Target, the bacterial ribonuclease VapC: MPNSIVCVDASYVLRLLGSASPEAAPVQMWVESHEQGKIAVAPGLLYYEVVNALHRYVVKGQLTAAEARQLLELALDLEIELHSELDIHHQAFRMAEELALPAAYDAHYLALAKRLGAELWTADQRLARVASTVVDIVVVP

Starting minibinder, 73 residues: QKETDSDSKKTLIIRVLLRARLRFYSMFRRFIKAINNNGGIPIDEETRRALFKIFRKIFKEILNELQEILAAQ

Computed backbone of the complex, before any changes:
Amino acid sequence: MPNSIVCVDASYVLRLLGSASPEAAPVQMWVESHEQGKIAVAPGLLYYEVVNALHRYVVKGQLTAAEARQLLELALDLEIELHSELDIHHQAFRMAEELALPAAYDAHYLALAKRLGAELWTADQRLARVASTVVDIVVVP
Amino acid sequence: QKETDSDSKKTLIIRVLLRARLRFYSMFRRFIKAINNNGGIPIDEETRRALFKIFRKIFKEILNELQEILAAQ
């Protein structure tokens, strides 16, 4: 039975989409999750953040608009379960205060991961340093 | 054609094929969901892993052939 869950944030998803090698850590982790039958989850805000990041890459000239659209379609196709229960926002606010985070967006990923007993996959080392005592975090390069 | 252009084409092909690989894994997840829903009996972990190995082998062969075709044009 599958039954482990992994929580992913936008930075992990963007590293996955931007990888240039099948040996890159985010790619290997993603492939292995399918072999292991893991369910990938994220807060409902995931794709708001992914869309914003892809748009900023286009504005900065780091992607063409056409490539950003293709990457967005791929991101939407990843079969990530989105969780948007209203009470997660109370937990996120509390966690942002307790961890002294400069913004509460990251706290939604932490709150969901903690609620589900899942590790969080991220590319954000600063988040990992602050929050590793409350959530198991795997940082990708 | 310049060596730089060839290197850029190779990099693009690799990225396109990596993205296609991710879509294949999404297809696998949807396929497992369809079997579980249509059969009424969830497949067990051993069977799911066996199906995953088959999908991975087939997708690897398809991607290798696509890489050869794209690199030749």
């Amino acid at each position: 039975m599958p039954n482990s869950i992994v929580c992913v944030d936008a930075s992990y998803v963007l590293r996955l989409l931007g990888s240039a090698s099948p040996e890159a850590a985010p790619v290997q982790m993603w492939v292995e999750s399918h072999e292991q039958g893991k369910i990938a989850v994220a807060p409902g805000l995931l794709y708001y953040e992914v869309v914003n990041a892809l748009h900023r890459y286009v504005v900065k000239g780091q992607l063409t608009a056409a490539e950003a659209r293709q990457l967005l379609e791929l991101a939407l196709d990843l079969e990530i379960e989105l969780h948007s229960e209203l009470d997660i926002h109370h937990q996120a606010f509390r966690m942002a205060e307790e961890l002294a985070l400069p913004a509460a967006y990251d706290a939604h990923y932490l709150a969901l991961a903690k609620r589900l007993g899942a590790e969080l996959w991220t590319a954000d080392q600063r988040l990992a340093r602050v929050a590793s005592t409350v959530v198991d975090i795997v940082v990708v390069p | 054609q310049k060596e730089t252009d060839s290197d850029s084409k190779k990099t693009l092909i690799i990225r396109v094929l990596l993205r296609a690989r991710l879509r294949f894994y999404s297809m696998f997840r949807r396929f497992i969901k369809a079997i579980n829903n249509n059969g009424g009996i969830p497949i067990d972990e051993e069977t799911r892993r066996a199906l995953f190995k088959i999908f991975r082998k087939i997708f690897k062969e398809i991607l290798n052939e696509l890489q050869e075709i794209l690199a030749a044009q």

The site on the target combined a hydrophobic helical surface (Leu16, Val27, Trp30, Val31, Leu71, Leu74) with a loop running from Ser19 to Glu23 and a polar stretch that included His34, Glu35, Asp77 and Glu79. The binder lay against it with two helices, helix 1 making most of the contacts. All structures and binding effects described here were computed, not measured. Each mutant was built on and compared with the baseline, the best design up to that point.

The first mutant combined Leu18Ile, Arg29Lys and Arg48Lys. In the starting binder, Leu18 lay against the target's Ala20, Ser21 and Pro22. Arg29 hydrogen-bonded to the target's His34 and Lys38 backbone, and Arg48 to its His34 and Glu35 backbone. The model said the three replacements weakened the interface. The mutant could not be placed reliably on the target, so no new contacts could be read. Lysine keeps arginine's charge but offers fewer hydrogen bonds, which may have mattered, though the loss could not be assigned to one replacement.

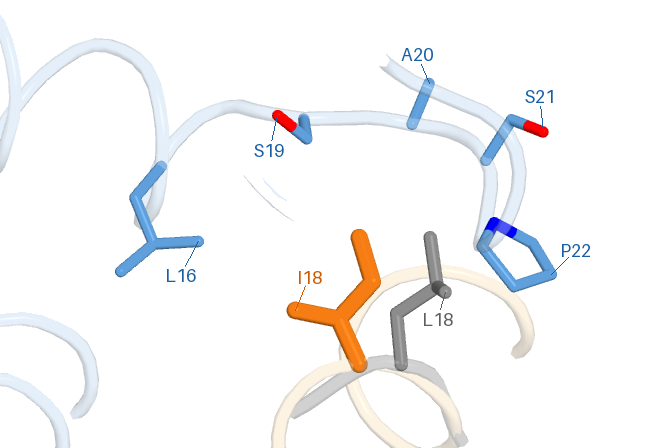
Leu18Ile beside the target's Ala20, Ser21 and Pro22, with the old side chain in gray, the new one in orange and target residues in blue. In every panel, a dashed line is a polar contact in that particular model; the discussion ignores those that don't recur across predictions.

Leu18Ala shortened the same leucine that lay along the target's Ala20 to Pro22. With this replacement, the binder likely ranked far above the baseline in predicted binding, and the mutant became the new baseline. Ala18 touched only the target's Ala20, but its neighbors gained contacts: Ile14 with that same alanine, Arg15 through a salt bridge to the target's Glu67, and Arg19 through a hydrogen bond to its Gln70. The smaller side chain probably let helix 1 settle against the loop, outweighing the loss of Arg48's bond to the target's His34 and Arg56's salt bridge to its Glu35.

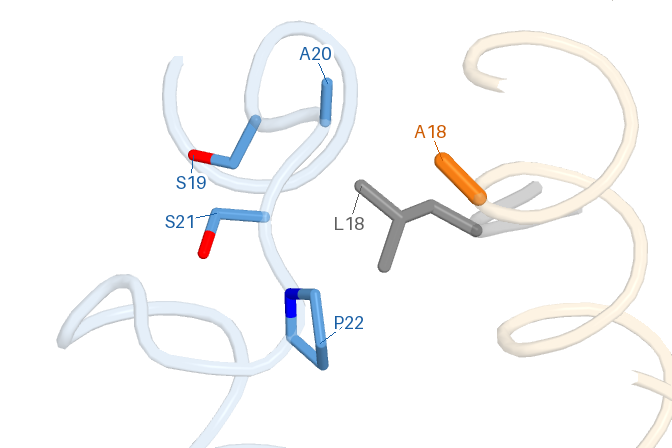
Leu18Ala and the target loop from Ser19 to Pro22.

Ile14Gln, Leu22Ile and Arg48His were made together. Ile14 had touched the target's Ala20, and Leu22 its Leu16 and Leu74, while Arg48 had bonded to the backbone of its Glu35 and Gln36 and rested on its Gly37. In simulations of the complex, this mutant was predicted to bind less favorably than the baseline. Gln14 lay against the target's Ser21 and Pro22, Ile22 added its Val27, and His48 bonded to its His34 backbone. The binder's links to the target's Glu67 and Gln70 disappeared. Helix 1 seemed to have shifted, but the replacement responsible was unclear.

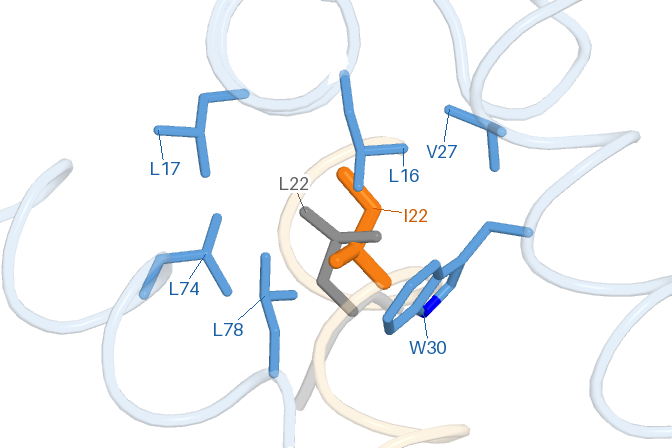
Leu22Ile among the target's Leu16, Val27, Trp30 and Leu74.

Leu63Lys changed a helix 2 residue that had no lasting contact with the target. Per the run, it appeared to compromise predicted binding severely. No dependable bound arrangement emerged, and the contacts offered no explanation. One possibility was that the leucine helped the binder's own helices pack, a job poorly suited to a charged side chain.

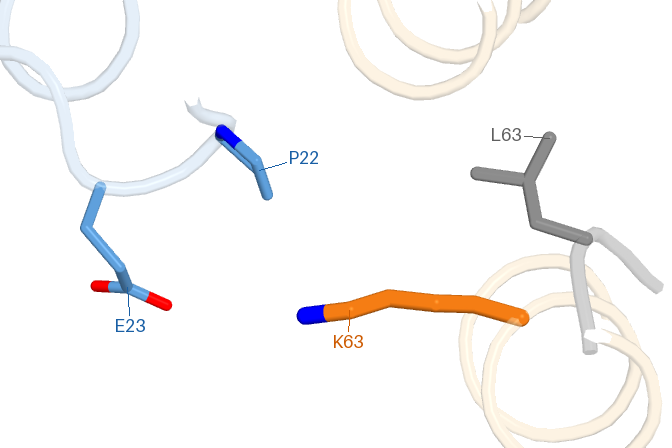
Leu63Lys near the target's Pro22 and Glu23.

Arg21Asn replaced a helix 1 arginine that rested on the target's Pro22. The predicted binding call was a large loss. Asn21 only grazed the target's Val27, and the binder lost the contact of Phe28 with the target's His34 and the hydrogen bond from Arg29 to its Ser33. A short polar side chain probably made a poor substitute for arginine's long stem on this nonpolar patch.

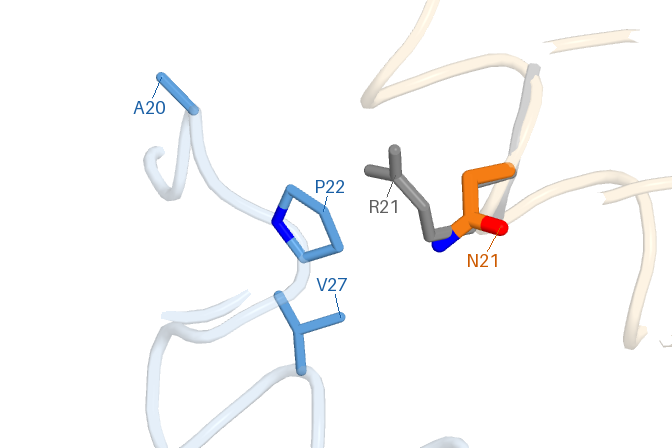
Arg21Asn with the target's Ala20, Pro22 and Val27.

Leu22Ile was then made alone, at the position contacting the target's Leu16 and Leu74. Predicted affinity decreased sharply relative to the baseline. Ile22 kept both partners and added the target's Val27, but the binder's Ile14 and Ala18 moved from the target's Ala20 toward its Ser21, and Arg15 lost its salt bridge. Isoleucine branches close to the backbone and may have nudged the helix into a position that the surrounding side chains did not suit.

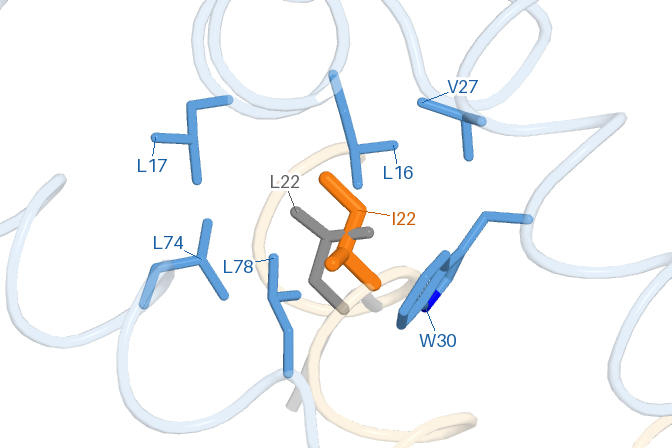
Leu22Ile facing the target's Leu16, Val27 and Leu74.

Arg21Leu put a hydrophobic side chain where arginine had lain on the target's Pro22. The model said it greatly weakened the interface. Leu21 reached the target's Val31 instead, with the same movement along the loop and the same lost salt bridge as with Leu22Ile. In this setting, the new hydrophobic contact apparently did not make up for what was given up.

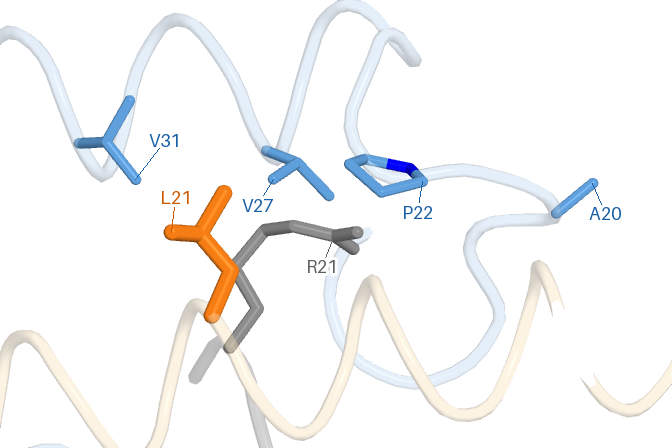
Arg21Leu with the target's Pro22, Val27 and Val31.

Arg49Glu reversed the charge of a helix 2 residue that lay against the target's Glu35 and formed a salt bridge with it. With this replacement, the binder likely ranked far below the baseline in predicted binding. The model found no convincing placement for the mutant. Repulsion between the two glutamates, in place of an attraction, was the probable cause.

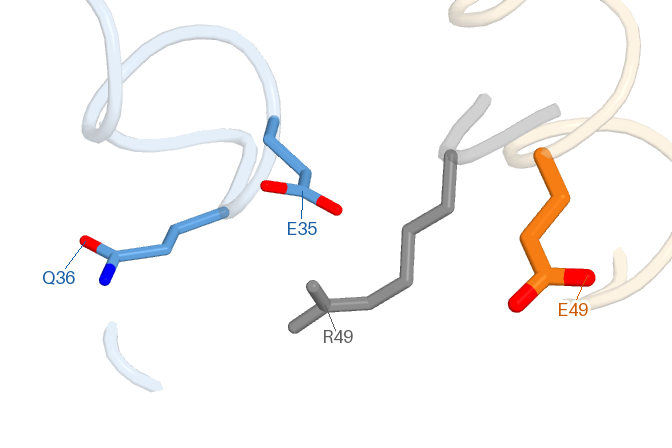
Arg49Glu, laid onto the baseline's pose, beside the target's Glu35 and Gln36.

Ile14Phe enlarged a helix 1 side chain that touched the target's Ala20. The mutant's modelled binding was less favorable than the baseline's. Phe14 made only glancing contact with that alanine, suggesting that the rigid ring fitted the edge of the loop less well than isoleucine.

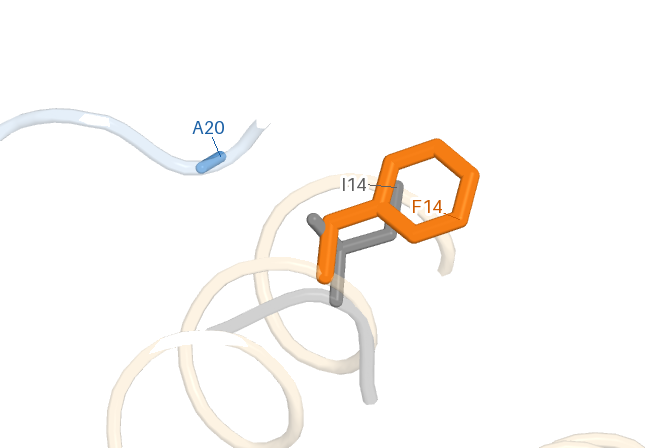
Ile14Phe next to the target's Ala20.

Another mutant combined Arg21Leu, Leu22Ile and Tyr25Leu. Arg21 had touched the target's Pro22, Leu22 its Leu16 and Leu74, and Tyr25 its Val31 and His34, with a backbone hydrogen bond to that histidine as well. Per the run, the combination appeared to boost predicted binding, and it became the baseline. Leu21 met the target's Val31, Ile22 retained its Leu16 and Leu74, and Leu25 reached its Trp30 along with Val31 and His34.

Arg21Leu and Leu22Ile had each been predicted to be very harmful alone, and the shift along the loop and loss of Arg15's salt bridge recurred here, so those changes were not necessarily damaging. The three aliphatic side chains may have fitted the target's hydrophobic surface as a set, with the smaller residue at 25 accommodating the shifted helix. Tyr25Leu was never tested alone and could not be given the credit.

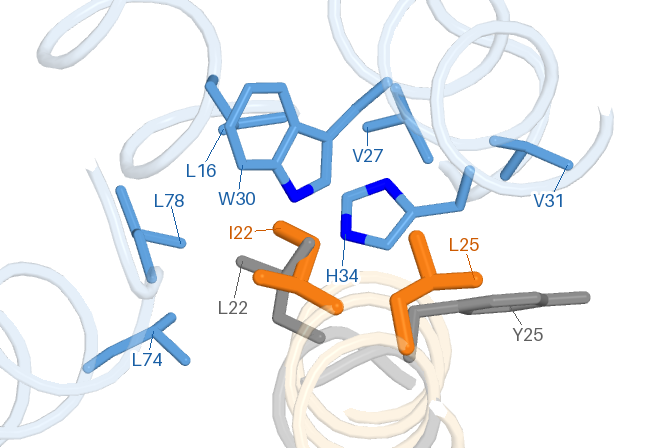
Leu22Ile and Tyr25Leu against the target's Leu16, Trp30, Val31, His34 and Leu74.

Arg29Lys altered a residue that hydrogen-bonded to the target's His34 and Lys38 backbone and formed a salt bridge with its Glu79. The predicted binding call was a loss. Lys29 merely rested against Glu79, and the binder's Arg56 lost its hydrogen bond to the target's Gln28. Arginine's broad guanidinium group could probably span partners that a single amino group could not.

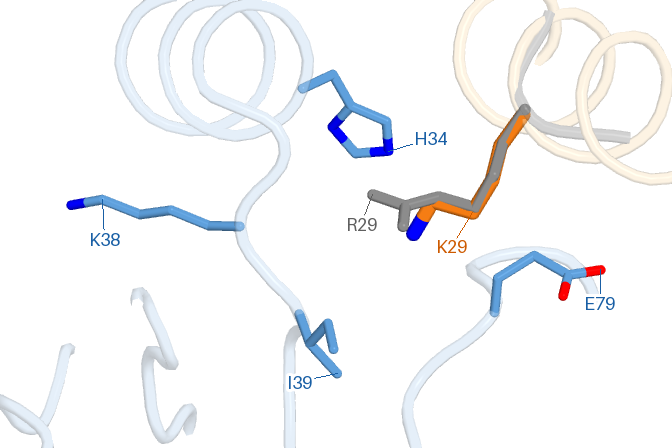
Arg29Lys with the target's His34, Lys38 and Glu79.

Arg19Pro replaced a helix 1 residue lying across the target's Leu71 and Leu74. Predicted affinity fell far below that of the baseline. Pro19 scarcely reached Leu74, and despite some new contacts elsewhere, the binder's Ala18, Phe52 and Lys53 each lost a partner. Proline removed the long stem that had covered the leucines and, lacking a backbone hydrogen bond donor, probably distorted the helix too.

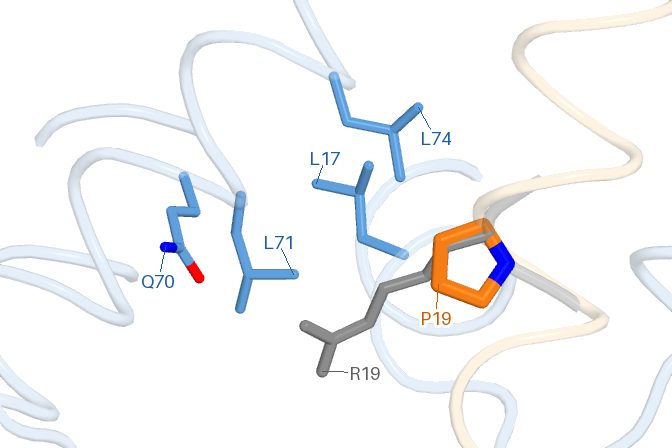
Arg19Pro near the target's Gln70, Leu71 and Leu74.

Ala71Asp added a negative charge near the end of helix 2, where the alanine had no persistent target contact. The model said it left the interface essentially intact. Asp71 also stayed clear of the target, which likely explained the tolerance. The replacement was not carried forward.

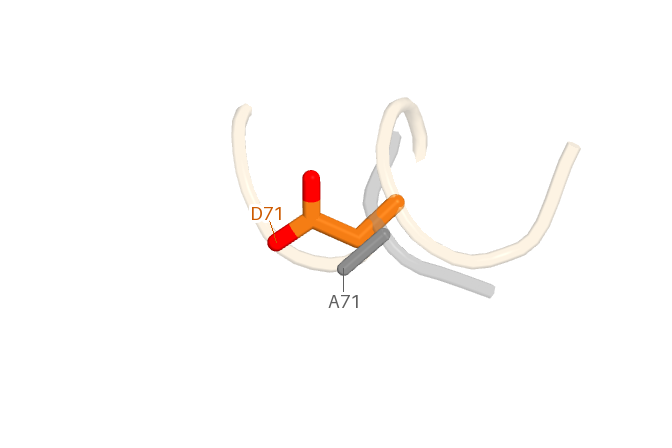
Ala71Asp, with no target residue close enough to be drawn.

Asp5Gln, Ile58Asn and Leu63Lys were introduced together. The binder's Asp5 and Ile58 made no regular contact with the target, while Leu63 in this baseline touched the target's Pro22 and Glu23. With these replacements, the binder likely ranked below the baseline in predicted binding. Gln5 and Asn58 remained off the interface. Lys63 formed a salt bridge with the target's Glu23, but Arg56 lost its bridge to the target's Glu32, and Lys53 its contact with Glu35. Removing two hydrophobic side chains may have loosened helix 2, though the individual effects were not separable.

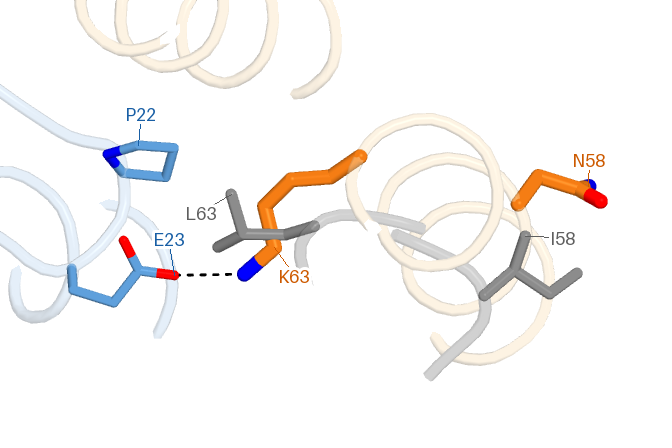
Leu63Lys and Ile58Asn, with the target's Pro22 and Glu23.

Arg48His changed the helix 2 arginine that hydrogen-bonded to the backbone of the target's His34 and Glu35. In simulations, the mutant was predicted to bind less favorably than the baseline. His48 bonded to the backbone of the target's His34 and Gly37, while the binder's Lys53 slipped off the target's Glu35, and Arg56 off its Gln28 and Val31. The shorter ring could still form hydrogen bonds, but perhaps only by repositioning helix 2.

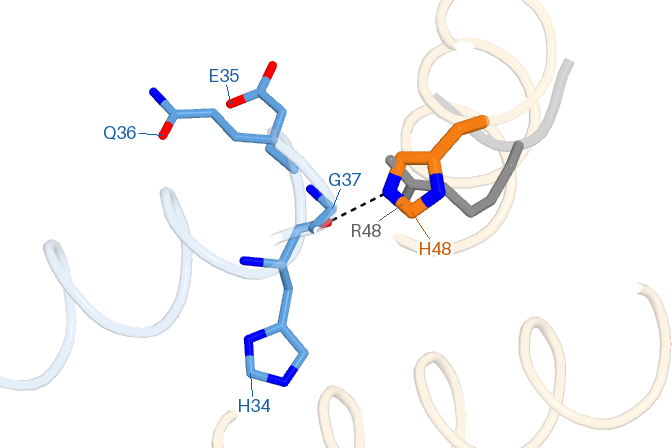
Arg48His beside the target's His34, Glu35 and Gly37.

Arg48Lys kept the positive charge at the same position, where arginine held the target's His34 and Glu35 backbone. Per the run, it appeared to compromise predicted binding heavily. Lys48 made no stable contact with the target. Since histidine kept some backbone bonding and fared less badly, hydrogen-bond geometry at this end of the target helix probably mattered more than charge.

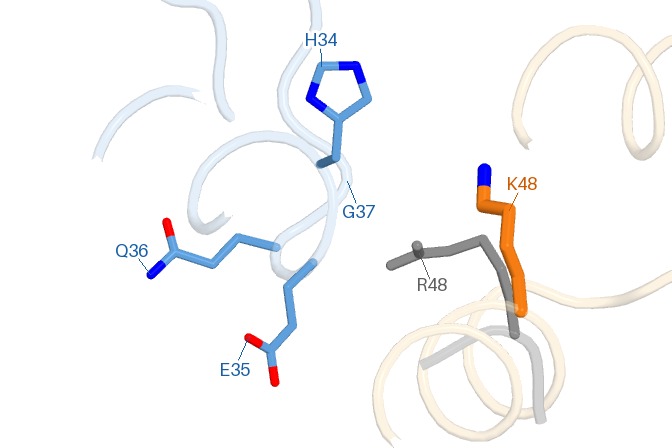
Arg48Lys near the target's His34 to Gly37.

The best design overall carried Leu18Ala, Arg21Leu, Leu22Ile and Tyr25Leu. It was predicted to bind far better than the starting design, with a confidently modelled interface.

Final sequence: QKETDSDSKKTLIIRVLARALIRFLSMFRRFIKAINNNGGIPIDEETRRALFKIFRKIFKEILNELQEILAAQ

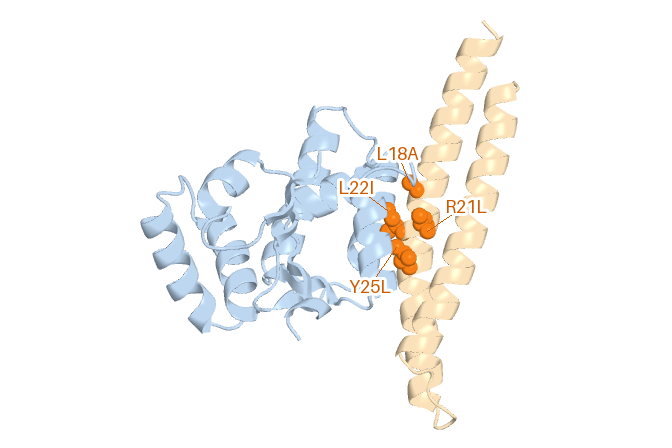
The final complex, with the target in pale blue, the binder in pale orange and the side chains that differ from the start as orange spheres.

The predictions favored a binder with a small residue at 18 against the target's Ala20 to Pro22 loop, and isoleucine over phenylalanine at 14. They favored Leu21, Ile22 and Leu25 as a set on the target's Leu16, Trp30, Val31 and Leu74, with the long side chain of Arg19 covering its Leu71 and Leu74. On the polar side they preferred arginine at 29, to reach the target's His34, Lys38 backbone and Glu79, and at 48, to hold its His34 and Glu35 backbone. The binder's Ser26, Arg30, Phe52 and Arg56 also carried the modelled interface, although they were never varied.

The predictions disfavored lysine as a stand-in for Arg29 or Arg48, an acidic residue at 49 facing the target's Glu35, proline at 19, asparagine at 21, lysine in place of Leu63, and changing 21 or 22 without their neighbors.